# Substitutions in a minibinder against a DUF4286 family protein

The surface covered by the binder was largely helical, with exposed hydrophobic side chains bordered by polar and charged ones. It belonged to a DUF4286 family protein from the Bacteroidota/Chlorobiota group, and the binder was a 94-residue minibinder.

Target sequence: MIYEVTVRVESHRNGDWVMWIHPHVSRVLATGCFHKATVEQALTNEPADIYEYVIRYSFCHLNDFYRYERDHAAAMRLEGIQFFGNAISATRRLLKQIS

Starting binder: SKERLSSKFMRVLIELIKKLGVKLKRFYEVLFEAYDEVKKEYKEKGANIDFSEIEDEEELKRVFRKIVAYIAGKLLNPKDAEYLERKVEEALSQ

The predicted pose of the binder on its target:
């Protein structure tokens, strides 16, 4: 199962975000709720002022995700808000592999 | 299977900063300042830089060295600053 976070980043903060996201993802993995993560840049026709990224956290059981949401999610979201404020926006969804 | 240079740089830098007793929030504040200073330097030469778009590893290492030097000078005493710069250089050379 995948917890997918789609992040849109204003271009003037893009380099900061790229430097920050690597250790941030490591901190999310350190919670023990997810066993793998990938970060991918979307190849889009977005305006030059916006970058889009997809972060995918893999987990085995819905209870792993529920534990993350209960114990960690608010703190991890606040880390992003603290540094980037309105320069980033994010949408989130859960995905199940069907093939 | 090889870890990306930017990911390795950030992992090593965070580990060392923690060992040297620097709080993570303070580190990021100074890191973002360092990147702004490096961007200014490149802009004065007619170049814009973005970490996500630097493909040349030697150019990326030059940017990392400038960032580390700024952070070390801002956050650390001279002994710890020399330690940080040396350890990061060792990691970038592997």
């Amino acid at each position: 199962m995948i917890y997918e976070v789609t992040v849109r980043v204003e271009s003037h903060r893009n380099g900061d975000w790229v430097m920050w996201i690597h250790p941030h993802v490591s901190r999310v993995l350190a919670t023990g709720c997810f066993h793998k993560a990938t970060v991918e840049q979307a190849l889009t026709n977005e305006p030059a002022d916006i970058y889009e990224y997809v972060i995918r956290y893999s987990f085995c059981h819905l209870n792993d995700f529920y534990r993350y949401e209960r114990d960690h999610a608010a703190a991890m979201r606040l880390e992003g808000i603290q540094f980037f404020g309105n320069a980033i926006s994010a949408t989130r969804r859960l995905l199940k592999q069907i093939s | 299977s090889k870890e990306r240079l930017s990911s390795k740089f950030m992992r090593v830098l965070i580990e060392l900063i923690k060992k040297l007793g620097v709080k993570l929030k303070r580190f990021y504040e100074v890191l973002f300042e360092a990147y702004d200073e490096v961007k200014k330097e490149y802009k004065e030469k007619g170049a814009n830089i973005d970490f996500s778009e630097i493909e040349d590893e030697e150019e990326l290492k030059r940017v990392f060295r400038k960032i580390v030097a700024y952070i070390a000078g801002k956050l650390l005493n001279p002994k710890d600053a020399e330690y940080l710069e040396r350890k990061v250089e060792e990691a970038l050379s592997q």

All structures and effects described here came from computation, not experiment. Each round was built on and compared with the baseline, the best design up to that point.

## Round 1: M10F, Y35R and K39R

With M10F, Y35R and K39R made, the binder was predicted to bind much worse. In the baseline, binder M10 (first helix) lay against target M19 and P23. On the second helix, Y35 covered target G15 and M19, and K39 grazed target H12. The variant could not be placed reliably, perhaps because both contacts with target M19 were disturbed together.

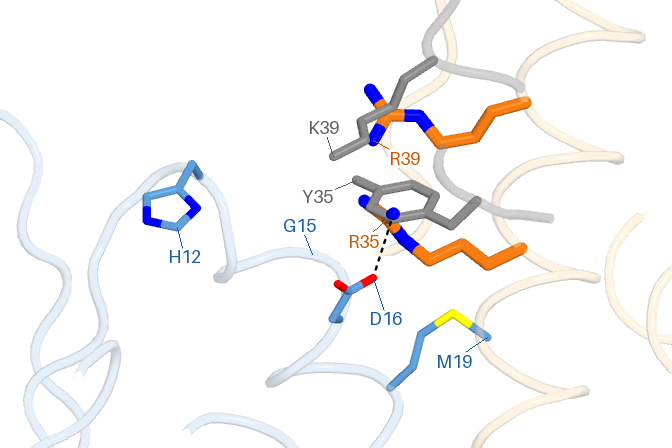
Y35R and K39R near target H12, G15, D16 and M19, with old side chains gray, new ones orange and target residues blue. Each close-up shows one of several predicted models, with close polar atoms joined by dashes; a bond that most other predictions lack is treated as absent in the text.

## Round 2: K25R and F32R

Following K25R and F32R, predicted binding was sharply reduced. On the binder's second helix, K25 had met target Q82, and F32 target D16 and F83. No dependable complex emerged. K25R preserved charge, so trading a nonpolar ring for arginine was the likelier cause.

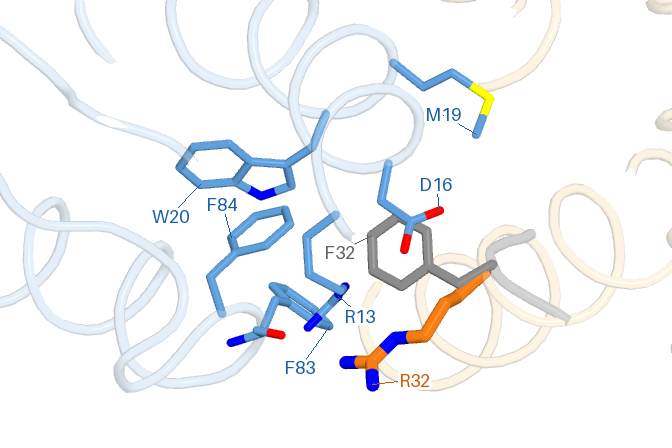
F32R, laid onto the baseline pose, near target D16, W20, F83 and F84.

## Round 3: S6R and K25A

With S6R and K25A in place, the target was predicted to be engaged far worse than by the baseline. Binder S6, on the first helix, had only brushed target H22, and alanine at 25 removed the long side chain that reached target Q82. These modest contacts did not explain why the binding mode became uncertain.

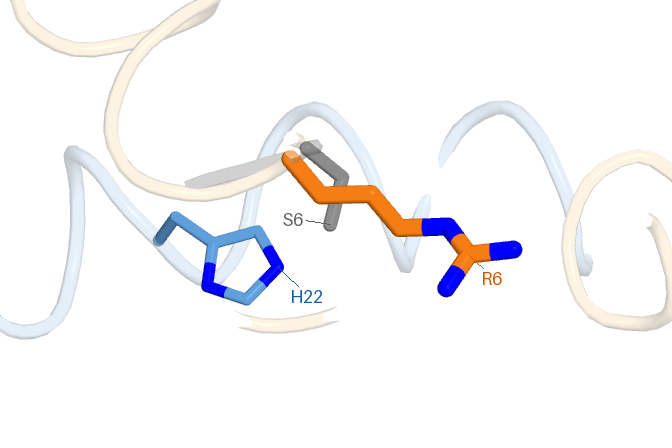
S6R, laid onto the baseline pose, beside target H22.

## Round 4: L24F, F32Y and E53S

In the L24F, F32Y and E53S variant, the modelled interaction was greatly weakened. Binder L24, on the second helix, had skimmed target R27, and loop residue E53 had hydrogen-bonded to target Y51. Serine may have been too short for that bond, while tyrosine added a hydroxyl near target F83. No trustworthy placement was available to test either idea.

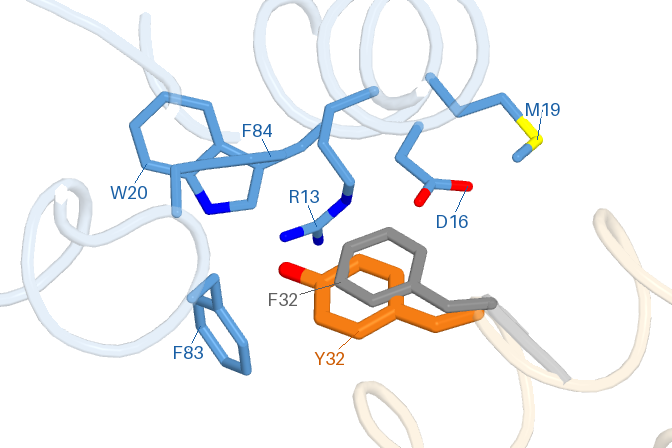
F32Y, laid onto the baseline pose, near target D16, W20, F83 and F84.

## Round 5: L24F and D50M

The L24F and D50M variant was dropped, with much poorer predicted binding. Methionine could not be expected to replace the hydrogen bond from binder loop residue D50 to target N14, and phenylalanine added bulk near target R27. Either might have accounted for the unresolved complex.

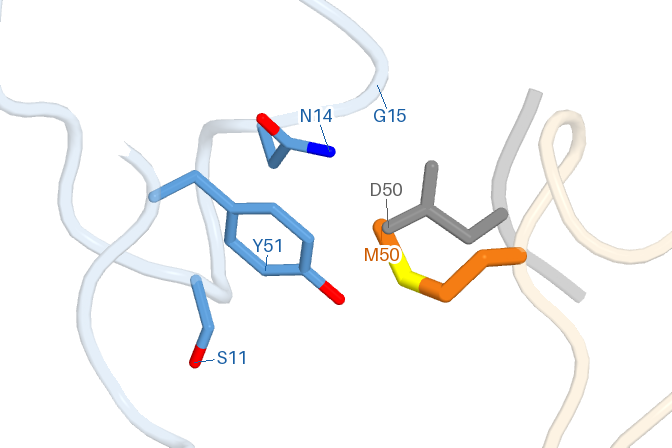
D50M, laid onto the baseline pose, near target N14, G15 and Y51.

## Round 6: L24M and F32Y

When the binder carried L24M and F32Y, its predicted affinity fell steeply, and its position on the target became unclear. This second loss with tyrosine at 32 hinted that the site by target F83 disliked a hydroxyl, although binder L24 had been replaced both times.

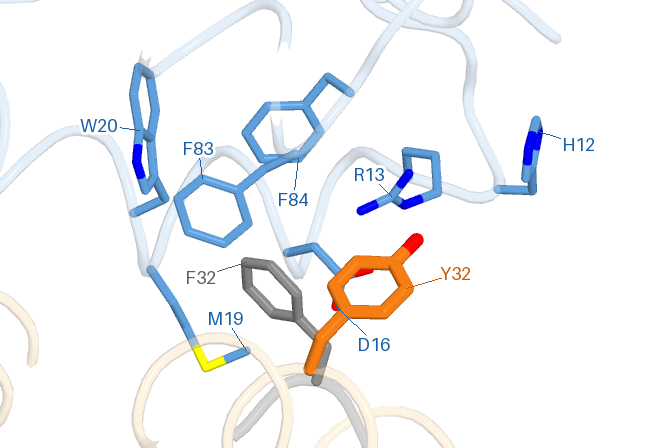
F32Y, laid onto the baseline pose, near target D16, M19, W20 and F83.

## Round 7: S6T, Y28E and I67L

Once S6T, Y28E and I67L were made, the binder was expected to bind far worse. Binder Y28, on the second helix, had rested against target W20 and F83, whereas S6 and third-helix I67 barely reached target H22 and M19. No firm pose was found. A carboxylate facing aromatic rings was the most plausible liability.

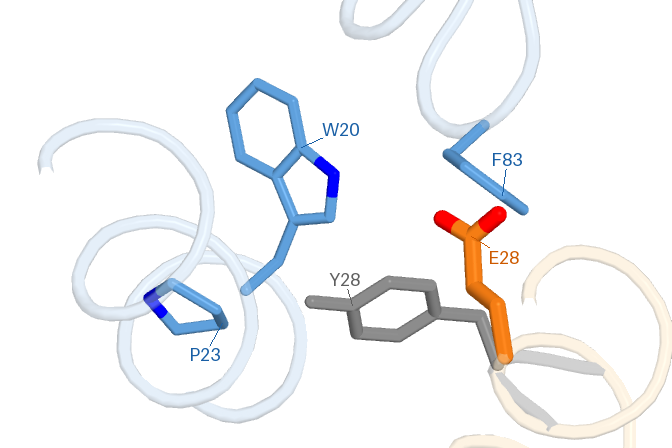
Y28E, laid onto the baseline pose, near target W20, P23 and F83.

## Round 8: Y28L, Y35P and D50P

Following Y28L, Y35P and D50P, computed binding was severely reduced, leaving no credible complex. The binder gave up its rings against target W20, F83 and M19, and the aspartate that bonded to target N14. Proline, lacking a backbone amide hydrogen, may also have distorted the second helix.

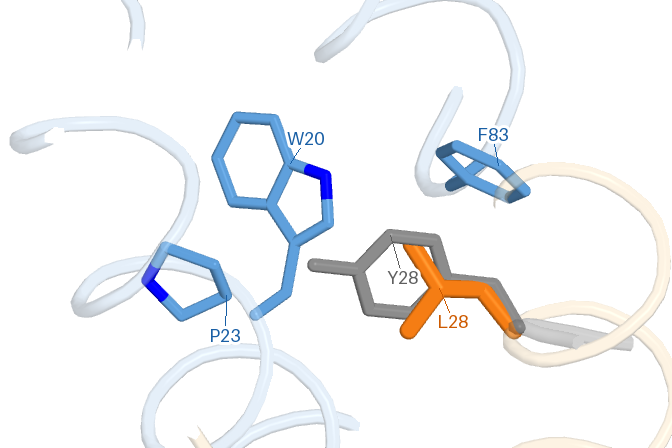
Y28L, laid onto the baseline pose, near target W20, P23 and F83.

## Round 9: F32M, E53K and I67A

With F32M, E53K and I67A in place, predicted engagement was far below the baseline's. The binder lost its ring beside target F83, reversed the charge that had met target Y51, and shortened a side chain near target M19. Without a reliable structure, these effects could not be separated.

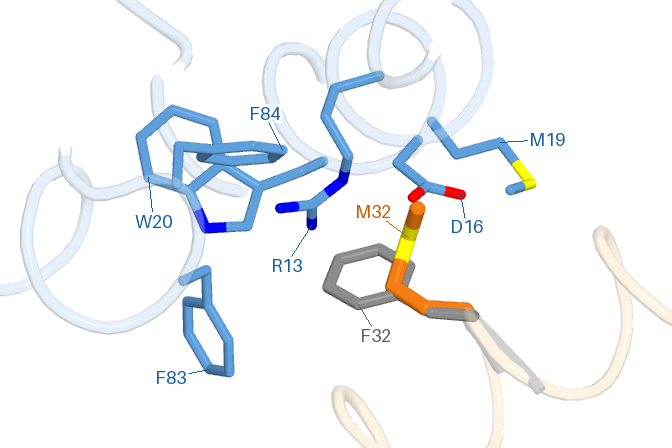
F32M, laid onto the baseline pose, near target D16, W20, F83 and F84.

## Round 10: M10Y and D50Y

In the M10Y and D50Y variant, the predicted interaction was much weakened, and docking was uncertain. As in round 1, a rigid ring replaced flexible binder M10 against target M19 and P23, possibly crowding them. The aspartate bonded to target N14 was also gone. The starting design remained the baseline.

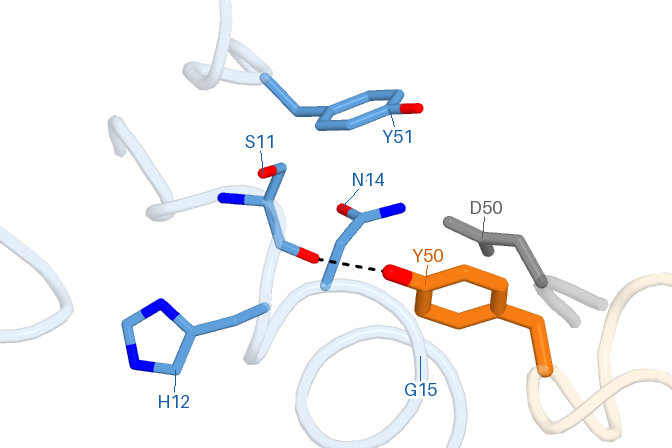
D50Y near target H12, N14, G15 and Y51.

## Round 11: I14Y and L24A

The I14Y and L24A variant was kept as the new baseline, with far better predicted binding. On the binder's first helix, I14 had touched only target P23, but tyrosine reached target R27 as well. An aromatic face suits both a proline ring and arginine's flat charged group.

Binder A24 grazed target F83 instead of R27, and its smaller size may have made room for the tyrosine, though neither substitution was tested alone. Elsewhere, binder R11 met target H22, binder F32 reached target F84, and binder D36 no longer sat close to the like-charged target D16.

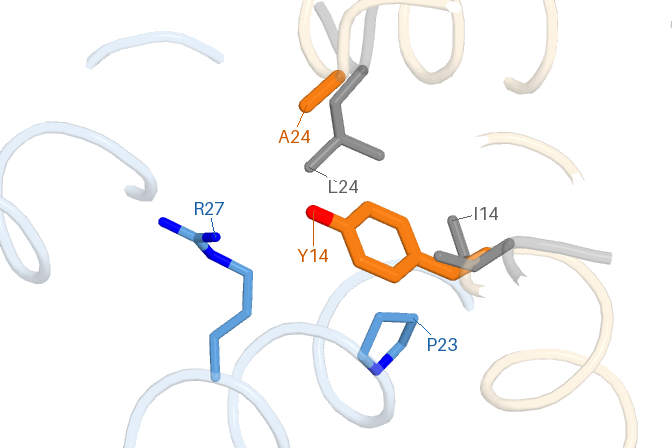
I14Y and L24A near target P23 and R27.

## Round 12: K25R and F51W

When the binder carried K25R and F51W, its computed affinity dropped heavily. Binder K25 had been only marginally in touch with target Q82 and F83, while loop residue F51 lay against target V18 and M19. Tryptophan may have been too large there, but no convincing complex was obtained.

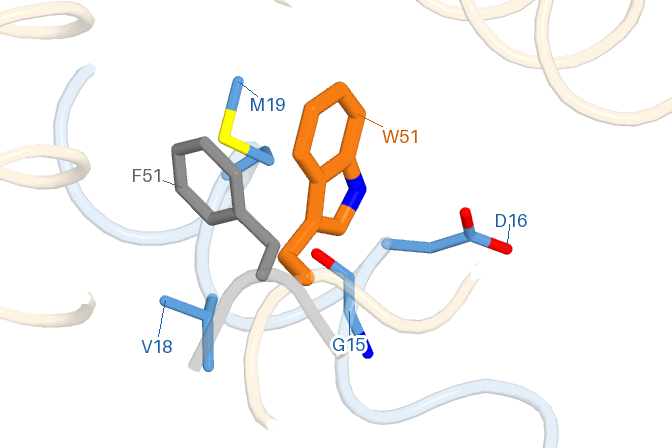
F51W near target G15, D16, V18 and M19.

## Round 13: M10F, R11Y and D50L

With M10F, R11Y and D50L made, the binder was predicted to bind much worse, in no well-defined orientation. Rings replaced the flexible first-helix side chains against target M19, P23 and H22. Leucine also removed binder D50, which by now hydrogen-bonded to target Y51.

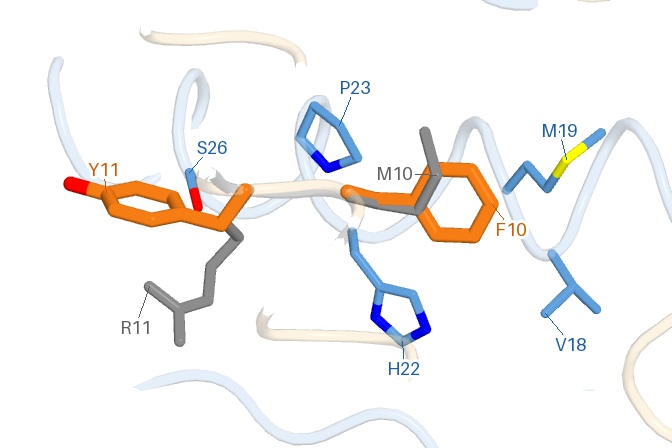
M10F and R11Y, laid onto the baseline pose, near target M19, H22, P23 and S26.

## Round 14: Y14M, K25E and Y35F

Following Y14M, K25E and Y35F, predicted binding was greatly reduced. Binder M14 kept target P23 but lost R27, consistent with a role for the tyrosine ring. Binder E25 barely met target Q82, and binder F35 shifted from target G15 to D16 while retaining M19.

Binder R11 and L31 lost target H22 and M19, respectively. New contacts from binder F9 to target M19, and from binder Y28 to target P23 and R27, evidently did not compensate.

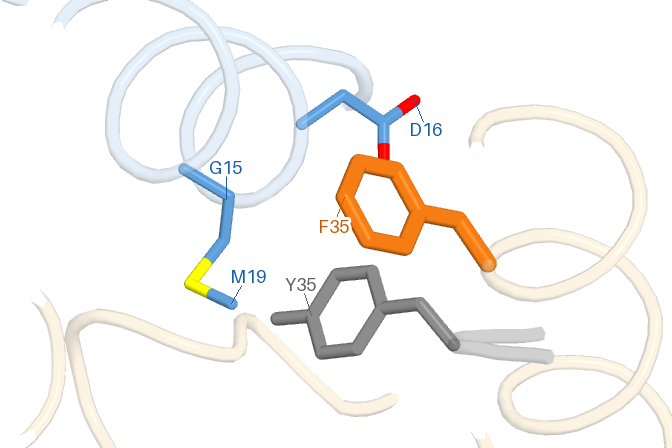
Y35F near target G15, D16 and M19.

## Round 15: Y28L and L31M

With Y28L and L31M in place, the target was expected to be engaged far worse than by the baseline. These second-helix positions had covered target W20, F83 and M19, and the variant found no settled placement. Both replacements were hydrophobic, suggesting that shape also mattered, perhaps the flat ring at 28.

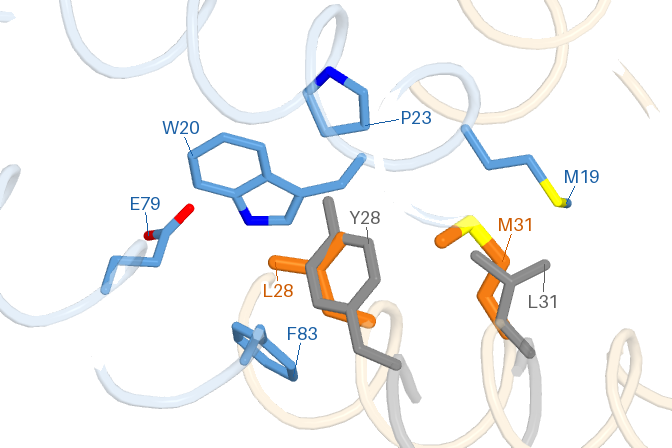
Y28L and L31M near target M19, W20, P23 and F83.

## Round 16: E3F, V12A and K18M

In the E3F, V12A and K18M variant, the predicted interaction was strengthened, and all three were carried forward. None of these first-helix positions had touched the target consistently. Binder F3 now lay against target V18 and Q41, plausibly extending the nonpolar interface, while A12 and M18 still made no lasting contact. Binder R11 also gained a hydrogen bond to target S26.

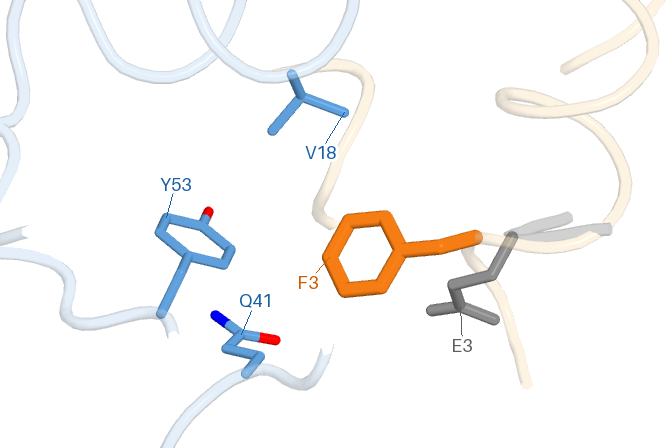
E3F near target V18, Q41 and Y53.

## Round 17: R11S and F32M

The R11S and F32M variant was discarded, with far weaker predicted binding and no reliable pose. Binder R11 had lain along target H22, hydrogen-bonding to its backbone and to target S26, a reach that serine probably could not match. Methionine again removed the ring beside target D16 and F83.

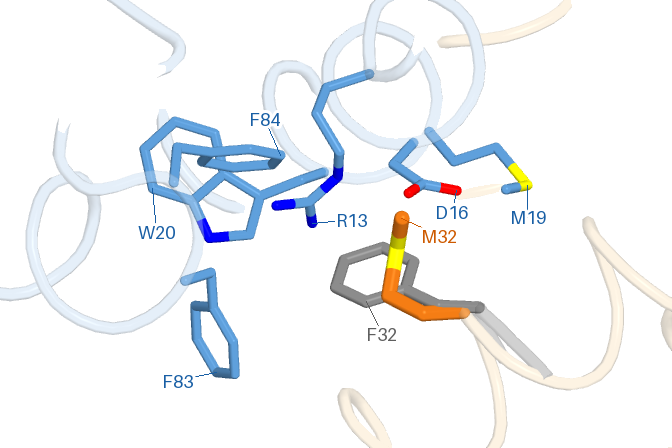
F32M, laid onto the baseline pose, near target D16, W20, F83 and F84.

## Round 18: K2L, Y28F and Y35L

When the binder carried K2L, Y28F and Y35L, its predicted affinity rose, and it became the baseline. Binder F28 retained target W20 and F83 and added P23, H24 and E79, suggesting that the ring settled in better without its hydroxyl. Binder L35 kept target M19 and exchanged G15 for D16. At the start of the first helix, L2 lost the lysine's faint contact with target Q41.

Binder R11, Y14 and A24 gained target V25, S26 and R27, respectively. Binder F3 lost target Q41, binder L31 lost target M19, and the R11 hydrogen bond to target S26 disappeared. With such broad rearrangement, no single substitution could be credited.

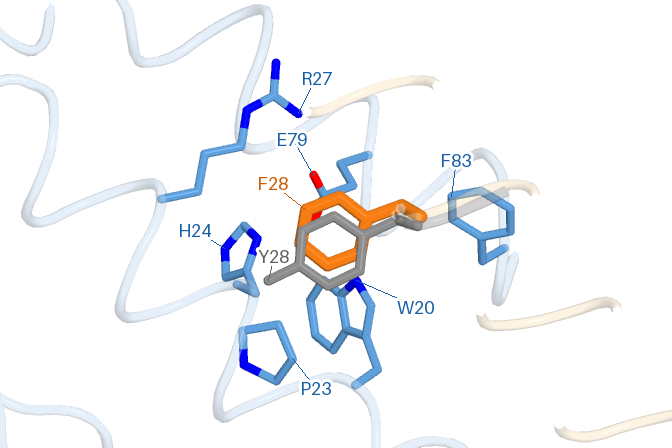
Y28F, with the old binder laid onto the new pose, near target W20, P23, H24, E79 and F83.

## Round 19: F27S, L35K and E53Q

Once F27S, L35K and E53Q were made, the binder was predicted to bind much worse. Binder K35 formed a salt bridge with target D16 and touched G15 and M19, while Q53 stayed peripheral, near target Q41 and Y51. Serine at 27, on the second helix, lost the phenylalanine's contact with target P23.

The previous round's gains at binder R11, Y14 and A24 vanished, and binder D36 again approached target D16. These changes apparently outweighed the salt bridge and added contacts from binder K25 and L31 to target F83 and M19.

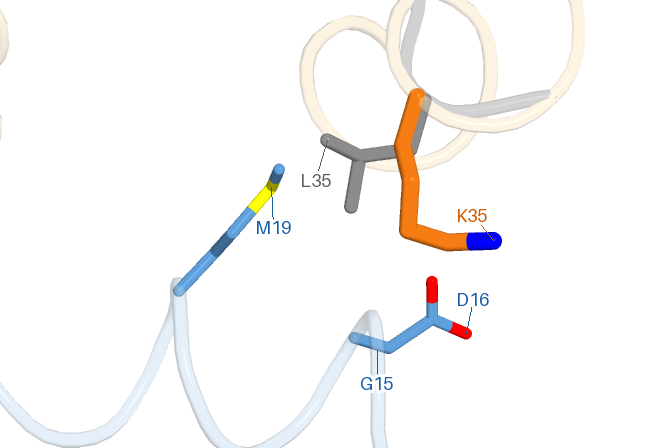
L35K, with the old binder laid onto the new pose, near target G15, D16 and M19.

## The final design

The best design came from round 18 and combined K2L, E3F, V12A, I14Y, K18M, L24A, Y28F and Y35L. Its interface was modelled with confidence, and its predicted binding far exceeded that of the starting design.

Final binder: SLFRLSSKFMRALYELIMKLGVKAKRFFEVLFEALDEVKKEYKEKGANIDFSEIEDEEELKRVFRKIVAYIAGKLLNPKDAEYLERKVEEALSQ

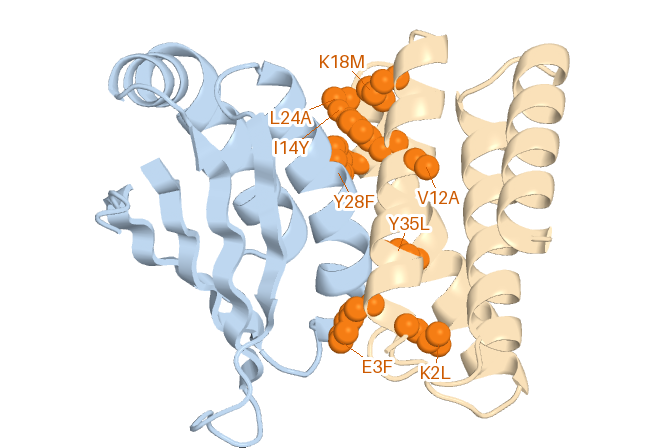
The final complex, with the target pale blue, the binder pale orange and side chains differing from the start as orange spheres.

## What the target wanted from a binder

The predictions favored nonpolar cover over the target's exposed helices. Binder F28 and F32 met target W20 and F83, binder M10, L35, F51 and F64 surrounded target M19, and binder F3 covered target V18. Binder M10, F27 and Y14 lay on target P23, with the tyrosine extending to target S26 and R27 and a small alanine nearby at 24.

Polar side chains were favored around this core: binder S7 and R11 at target H22, binder S52 at target N14, and binder K39 in a salt bridge with target D16.

The predictions disfavored variants that removed the ring at binder positions 14, 27 or 28, put a ring at 10, enlarged F51, or replaced R11, F32 or D50. Because substitutions always came in groups, these cautions remained inferences about the individual positions.